Fitting a minibinder to ribosomal protein eL15

The surface this binder covers on large ribosomal subunit protein eL15, from Thermoplasma volcanium, has two parts. Near the target's N-terminus, a helix displays aromatic and aliphatic side chains edged by charged ones. Beside it lies a more polar patch of loops and a short helical stretch.

The target sequence: MSFTNLYQEIREEWKSLKKSEIYDVEKSRMIGWRHGPSVVRLDHPTRIDRARALGYKSKDGFIVVRSRVRRGGSNREKIMGGRRPRRLAYNKLTRKKSLKLIAEERAADKYPNLEVLNSYYVGEDGLYKYYEVILVDKSHPNIYNDPHISWISEPQNTGRVYRGLTSAGYKVRGLRTGRKGSSKSRPSIRANGRLRR

The starting design, a helical minibinder of 84 residues: SEYTEEQLQEMREMVMDLMNLHFDKTEVLAEQMKGRRKYLRQIRAYRRRLRRLVKNGASVEEINAEVQAFFKFRREVREIKRQE

Predicted structure:
Amino acid sequence: MSFTNLYQEIREEWKSLKKSEIYDVEKSRMIGWRHGPSVVRLDHPTRIDRARALGYKSKDGFIVVRSRVRRGGSNREKIMGGRRPRRLAYNKLTRKKSLKLIAEERAADKYPNLEVLNSYYVGEDGLYKYYEVILVDKSHPNIYNDPHISWISEPQNTGRVYRGLTSAGYKVRGLRTGRKGSSKSRPSIRANGRLRR
Amino acid sequence: SEYTEEQLQEMREMVMDLMNLHFDKTEVLAEQMKGRRKYLRQIRAYRRRLRRLVKNGASVEEINAEVQAFFKFRREVREIKRQE
Repeated sequence: MSFTNLYQEIREEWKSLKKSEIYDVEKSRMIGWRHGPSVVRLDHPTRIDRARALGYKSKDGFIVVRSRVRRGGSNREKIMGGRRPRRLAYNKLTRKKSLKLIAEERAADKYPNLEVLNSYYVGEDGLYKYYEVILVDKSHPNIYNDPHISWISEPQNTGRVYRGLTSAGYKVRGLRTGRKGSSKSRPSIRANGRLRR
Repeated sequence: SEYTEEQLQEMREMVMDLMNLHFDKTEVLAEQMKGRRKYLRQIRAYRRRLRRLVKNGASVEEINAEVQAFFKFRREVREIKRQE
């Protein structure tokens, strides 16, 4: 038997559990999350497959927290069919930051000695969205000696969440639109001294 | 193919991570049962033993034995709950 076979067996057992009476846990979990602190350190990720895809490893130096952010935002129904946008158009109602980015910053605020690696959605209820934020101890040997993550220990990555350097930050800045982001959000051709494209 | 000890240890940690989902779910079930303190204590013991095996670099056979023992225990707990 290999660890790969064992892992697959445990994963299949988990899928089988979804069909059972035990699975009604999700609603019960969020009741507790709603009444607890807004940022809570976890012993392990709730969605390990997502965490590992984002660079999490189960070793000292990686920490996962749950960060709760109040749902809601300004939604304004777009006026469709209007051909007079100047007076009938309204500016897109946008938050300065996405809820995902807000969750990341709240986690970073509570753990000022850690750096935010990434985050993922884990659920929502009528009041809150819940994210898990992966934090990394840049001073830990497991971090600065690992070539896949050591870049986070470099001084230029200090406070990366507040500088819009996380995936959520890049999305909020418009750097994910199209292949390499919107031309409006990239350094301008004028700023780079090139006028032809 | 051959795995380094670092790769094997990562695989052990992946198994532990997935088993933590199973432990968490079973704790929620146990909290709804008569005698919940007993069941919670047993679940925590399984989690602690498995974590120790993983940290100590135990073989896949040792880890599997502990995993299967937990699944057997969980089946028994589910049956007891069903009868309540």

Every structure and binding effect described here is computed rather than measured. Each candidate carries mutations in the binder and is compared with the parent, the best design so far.

Problem: What does glutamate 10 to tyrosine, in helix 1, do?

Solution: Predicted affinity is about the same, and the parent stays. A salt bridge to target Arg52 gives way to a hydrogen bond with it and packing against target Lys57, apparently an even trade.

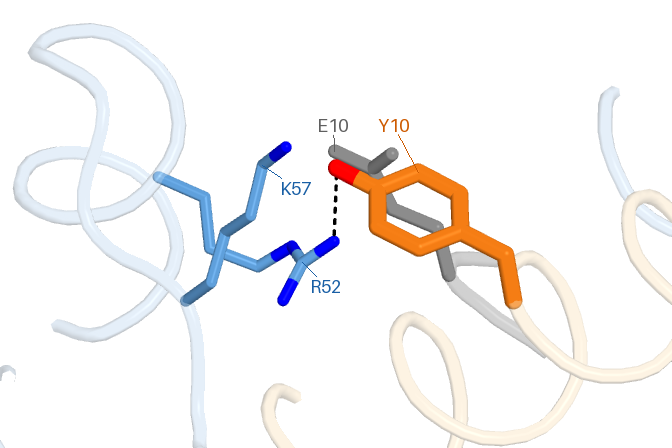
Glutamate 10 to tyrosine near target Arg52 and Lys57, with the old side chain gray, the new one orange and target residues blue. In every panel, a dashed line is a polar contact in that particular model; a bond that most other predictions lack is treated as absent in the text.

Problem: How do leucine 21 to glutamine in helix 1 and asparagine 64 to serine in helix 3 fare together?

Solution: Predicted affinity rises, and both are kept. Like the leucine, binder Gln21 lies against target Trp14, but it also hydrogen-bonds to the backbone of target Ile48. Binder Ser64 keeps the contacts with target Met1 and Leu6. The new bond may help, though neither mutation is tested alone.

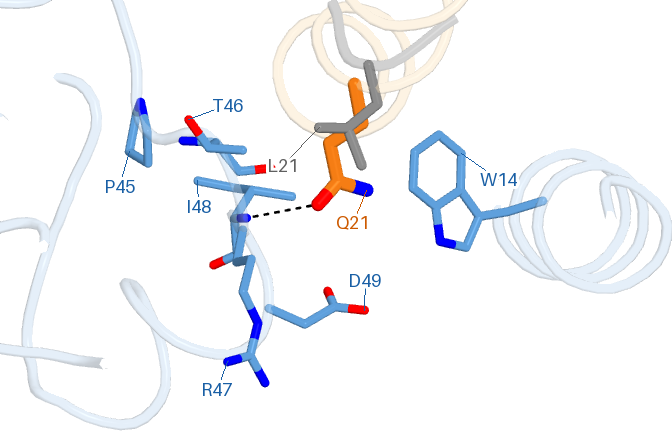
Leucine 21 to glutamine among target Trp14, Thr46 and Ile48.

Problem: What about methionine 11 to leucine, in helix 1?

Solution: This candidate is inferior by the score and is dropped. Leucine still touches target Phe3, but the hydrogen bond from this position's backbone to target Tyr7 disappears. Flexible, unbranched methionine may let the helix sit more snugly.

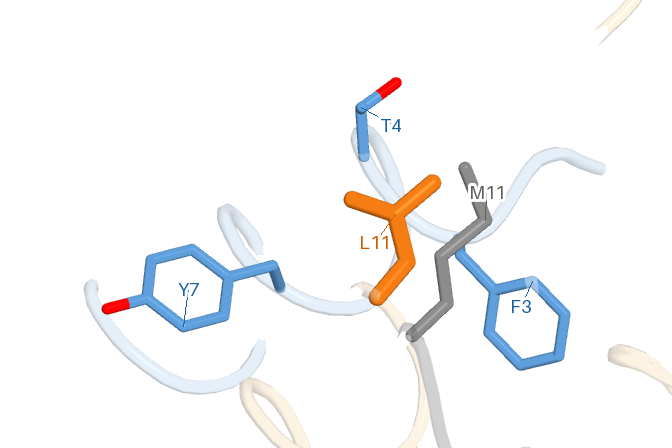
Methionine 11 to leucine beside target Phe3 and Tyr7.

Problem: What follows from threonine 4 to serine in a loop, glutamine 7 to glutamate in helix 1 and arginine 74 to glutamine in helix 3?

Solution: Predicted affinity falls, so the parent stands. Binder positions 4 and 7 have no lasting target contact before or after, while position 74 leaves target Leu17 and only grazes target Glu13. Elsewhere, binder Asp17 loses its salt bridge to target Arg52, and binder Gln21 releases target Ile48. No single mutation can be blamed.

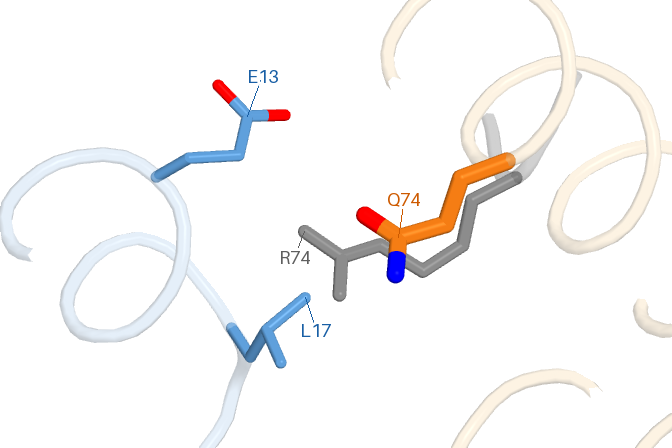
Arginine 74 to glutamine near target Glu13 and Leu17.

Problem: What if threonine 4 to serine and arginine 74 to glutamine come with isoleucine 43 to valine, in helix 2?

Solution: The trio is predicted to strengthen binding and is carried forward. The contacts do not explain why: binder Ser4 and Val43 make no steady ones, and binder Gln74 only brushes the target. Comparison with the previous candidate suggests that binder Glu7 hurts, binder Val43 helps, or both.

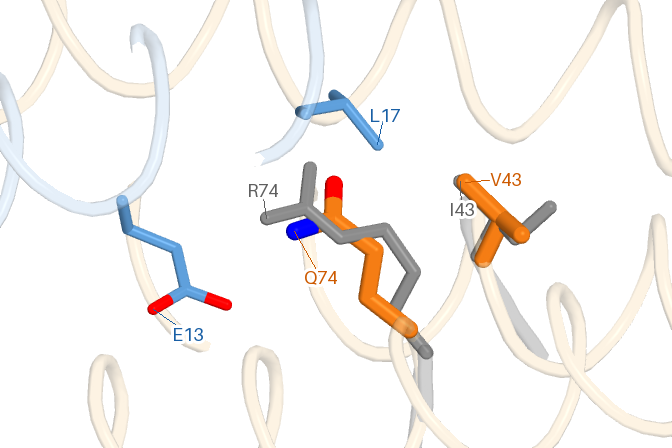
Arginine 74 to glutamine and isoleucine 43 to valine, with target Glu13 and Leu17.

Problem: How does helix 1 respond to aspartate 17 to glutamate, asparagine 20 to aspartate and valine 28 to glutamate?

Solution: Predicted affinity is far lower, and all three are discarded. Binder position 17 loses target Ile48, Arg52 and Ser58, position 20 loses target His44, and position 28 loses target Val25. The added negative charge or the longer side chain at 17 may dislodge the helix.

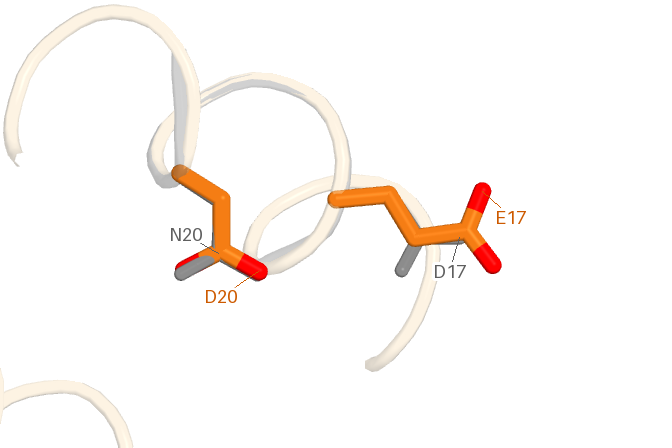
Aspartate 17 to glutamate and asparagine 20 to aspartate, with the old binder laid onto the new pose.

Problem: What happens with histidine 22 to phenylalanine, in helix 1?

Solution: The candidate is less likely to bind, by the model, so histidine stays. Phenylalanine nestles among target Ile10, Glu13, Trp14 and Leu17, but cannot make histidine's hydrogen bond to the target Ile10 backbone. Extra packing seems a poor substitute for that bond.

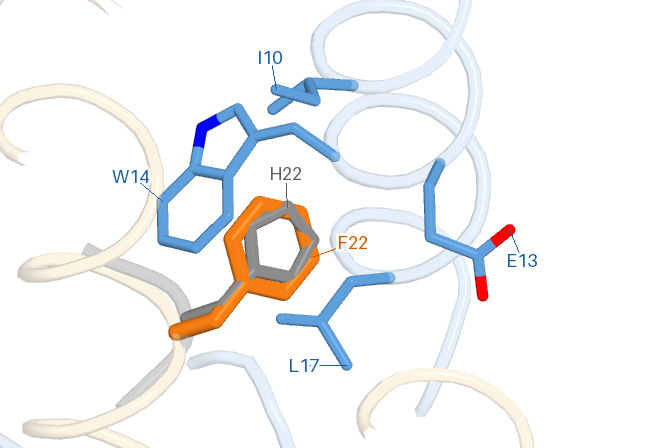
Histidine 22 to phenylalanine among target Ile10, Glu13, Trp14 and Leu17.

Problem: What is the effect of valine 60 to proline, in helix 3?

Solution: Predicted affinity is essentially unchanged, and the parent remains. Both compact side chains meet target Met1 and Phe3, and proline's added contact with target Ser2 appears to count for little.

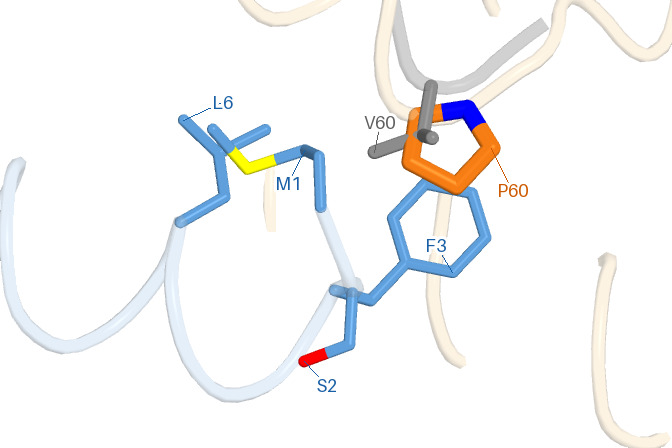
Valine 60 to proline near target Met1, Ser2, Phe3 and Leu6.

Problem: How does aspartate 24 to glutamine, in helix 1, compare?

Solution: It is superior by the score and becomes the parent. The aspartate hydrogen-bonds to target His44, whereas glutamine only skims target Arg29. Binder Met16 now meets target His44, and other contacts come and go. Removing a charge may let the helix resettle, but the contacts give no clear explanation.

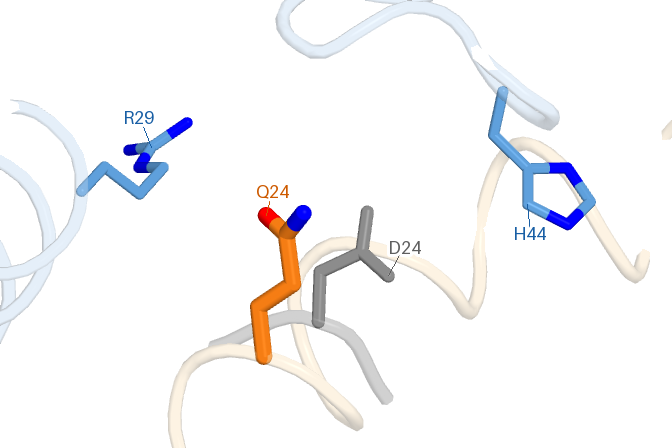
Aspartate 24 to glutamine with target Arg29 and His44.

Problem: What comes of asparagine 20 to tyrosine and lysine 25 to phenylalanine in helix 1, plus glutamine 74 to histidine in helix 3?

Solution: Predicted affinity is probably lower, and none is kept. Binder Tyr20 stays on target His44, binder Phe25 adds target Glu21 and Ile22 to the lysine's contacts, and binder His74 hardly reaches the target. Contacts lost elsewhere, including those with target Lys57 and Ser58, may outweigh the additions.

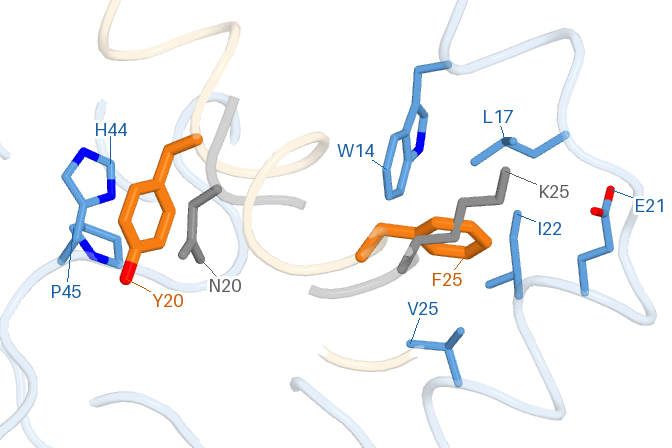
Lysine 25 to phenylalanine and asparagine 20 to tyrosine near target Trp14, Leu17, Val25 and His44.

Problem: What does glutamine 7 to glutamate do alone?

Solution: Predicted affinity falls sharply, and glutamine stays. Previously out of contact, binder position 7 now forms a salt bridge with target Arg52 and a hydrogen bond to the target Ser58 backbone. Meanwhile binder Glu10, Glu13 and Met14 lose their contacts with that patch. The new charge may pull the helix out of register, so an added salt bridge need not be a gain.

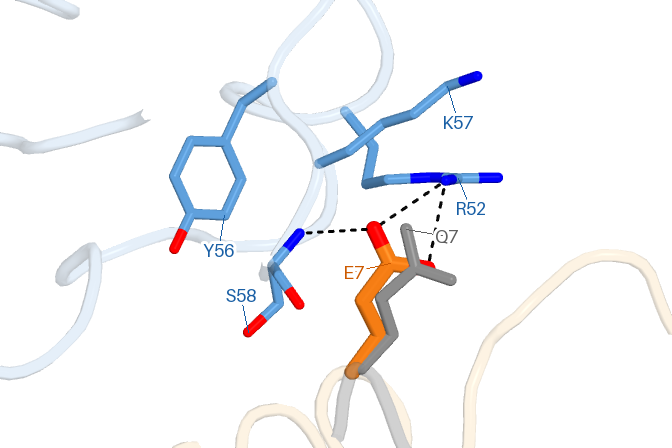
Glutamine 7 to glutamate near target Arg52, Lys57 and Ser58, with the old binder laid onto the new pose.

Problem: And valine 15 to isoleucine, in helix 1?

Solution: This candidate is far inferior by the score and is set aside. The side chain keeps target Leu6 and Tyr7 but exchanges target Phe3 for Ile10, and binder Met11 loses its backbone bond to target Tyr7. The site seems too tight for even one more carbon.

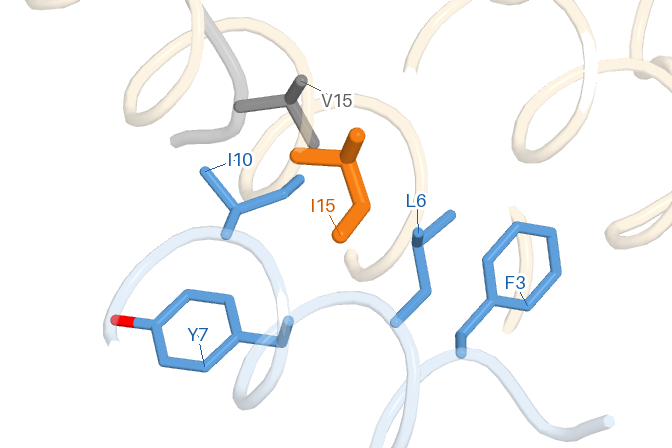
Valine 15 to isoleucine among target Phe3, Leu6, Tyr7 and Ile10.

Problem: How does valine 60 to leucine fare in helix 3?

Solution: Predicted affinity is higher, giving a new parent. Leucine keeps target Met1 and Phe3 and adds target Ser2 and Leu6. Reaching the nonpolar target Leu6, which proline does not, plausibly makes the difference.

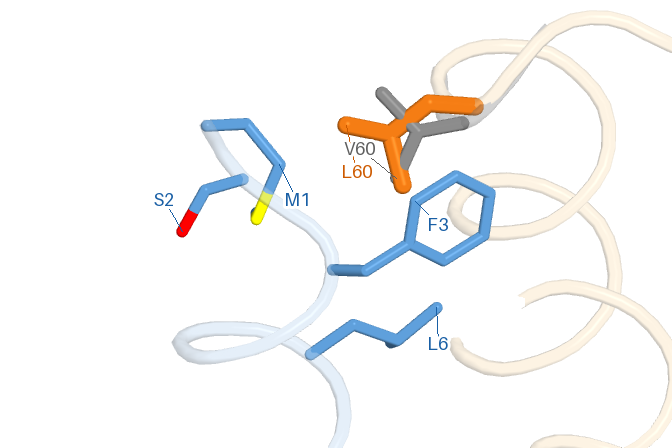
Valine 60 to leucine near target Met1, Ser2, Phe3 and Leu6.

Problem: What changes with glutamate 13 to asparagine, in the binder's helix 1?

Solution: Predicted affinity rises slightly, and the mutation is kept. Both side chains rest on target Ser58, but asparagine also hydrogen-bonds to its backbone. A short amide likely suits this loop.

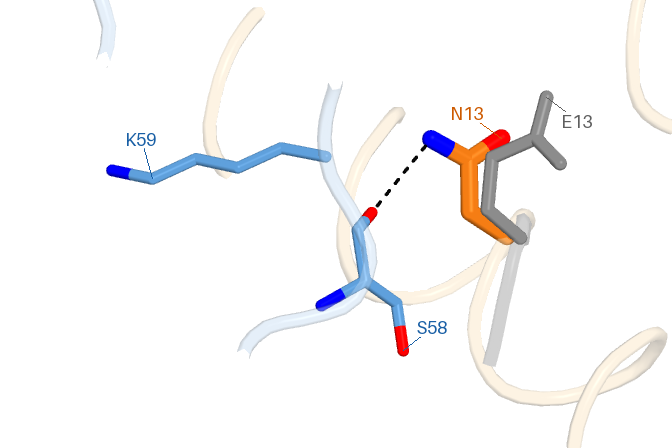
Glutamate 13 to asparagine beside target Ser58 and Lys59.

Problem: What about leucine 60 to phenylalanine?

Solution: It is predicted to weaken binding, so leucine remains. The ring holds only target Phe3, giving up target Met1, Ser2 and Leu6. It may be too bulky and rigid for this corner.

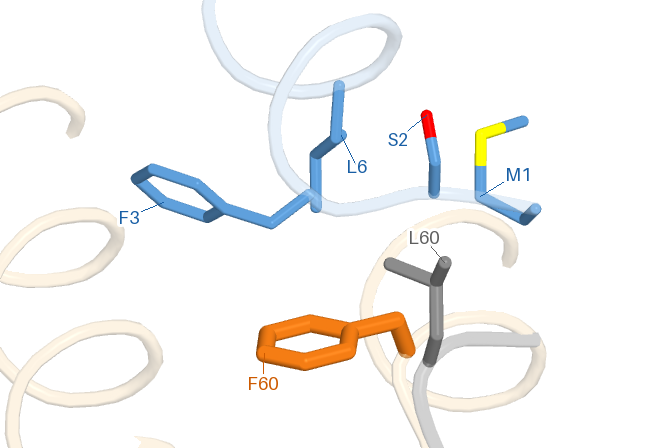
Leucine 60 to phenylalanine near target Met1, Ser2, Phe3 and Leu6.

Problem: What does valine 28 to arginine do in helix 1?

Solution: By the model, this candidate is less likely to bind, and valine stays. Either residue touches target Ser28, and arginine finds no salt bridge. Binder Asp17 loses a hydrogen bond to target Tyr56 and binder Leu60 leaves target Leu6, so the cost may be indirect.

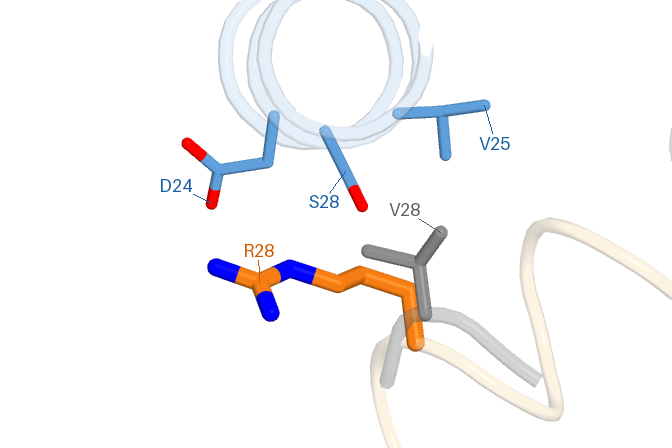
Valine 28 to arginine near target Asp24, Val25 and Ser28.

Problem: How do methionine 11 to valine and histidine 22 to isoleucine act together in helix 1?

Solution: Predicted affinity is far lower, and the parent stands. The binder can no longer be placed reliably, so there are no new contacts to read. The original residues hydrogen-bond to target Tyr7 and Ile10, and both replacements are beta-branched, which helices tend to disfavor. Either mutation could contribute.

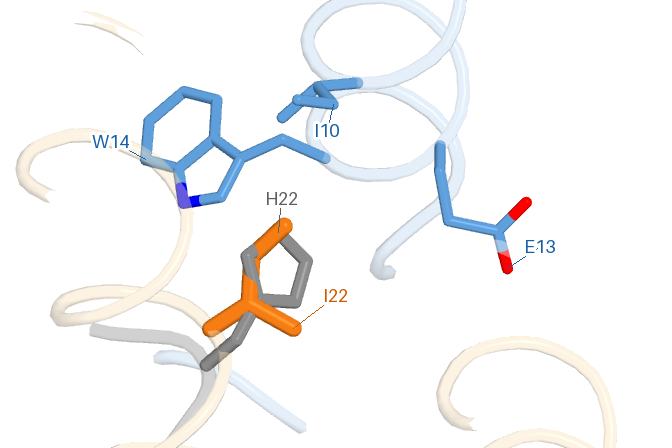
Histidine 22 to isoleucine with target Ile10, Glu13 and Trp14.

The best design overall: SEYSEEQLQEMRNMVMDLMNQHFQKTEVLAEQMKGRRKYLRQVRAYRRRLRRLVKNGASLEEISAEVQAFFKFQREVREIKRQE

Its mutations leave the binder with Ser4, Asn13, Gln21, Gln24, Val43, Leu60, Ser64 and Gln74. It is far superior to the start by the score, and its interface is predicted with confidence.

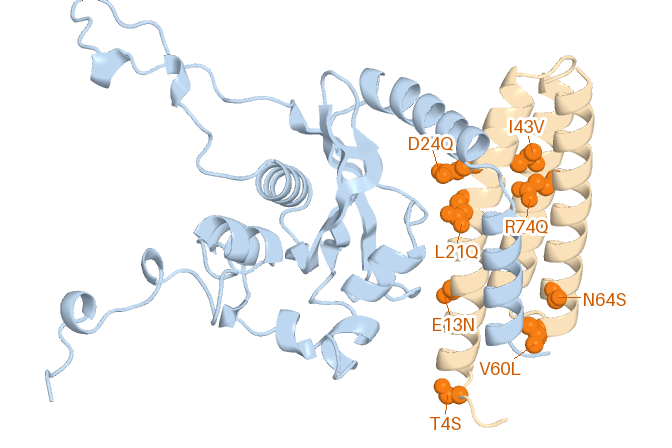
The final complex, with the target pale blue, the binder pale orange and side chains that differ from the start as orange spheres.

The predictions favor closely sized nonpolar side chains over target Phe3, Leu6, Tyr7 and Ile10. Binder Met11, Val15 and Leu60 outrank their tested alternatives, with binder Leu18, Val67 and Phe71 completing the cover. Around this core they favor hydrogen bonders: binder His22 and Asn13 for the target backbone, binder Asp17 for target His44, Tyr56 and Ser58, and a neutral binder Gln24 for target Arg29. Binder Arg75 and Arg78, never varied, pair with target Glu13 and Glu21.

The predictions argue against extra bulk at binder position 15, phenylalanine at 22 or 60, branching at 11, arginine at 28, glutamate at 7, and the combined acidic mutations at 17, 20 and 28.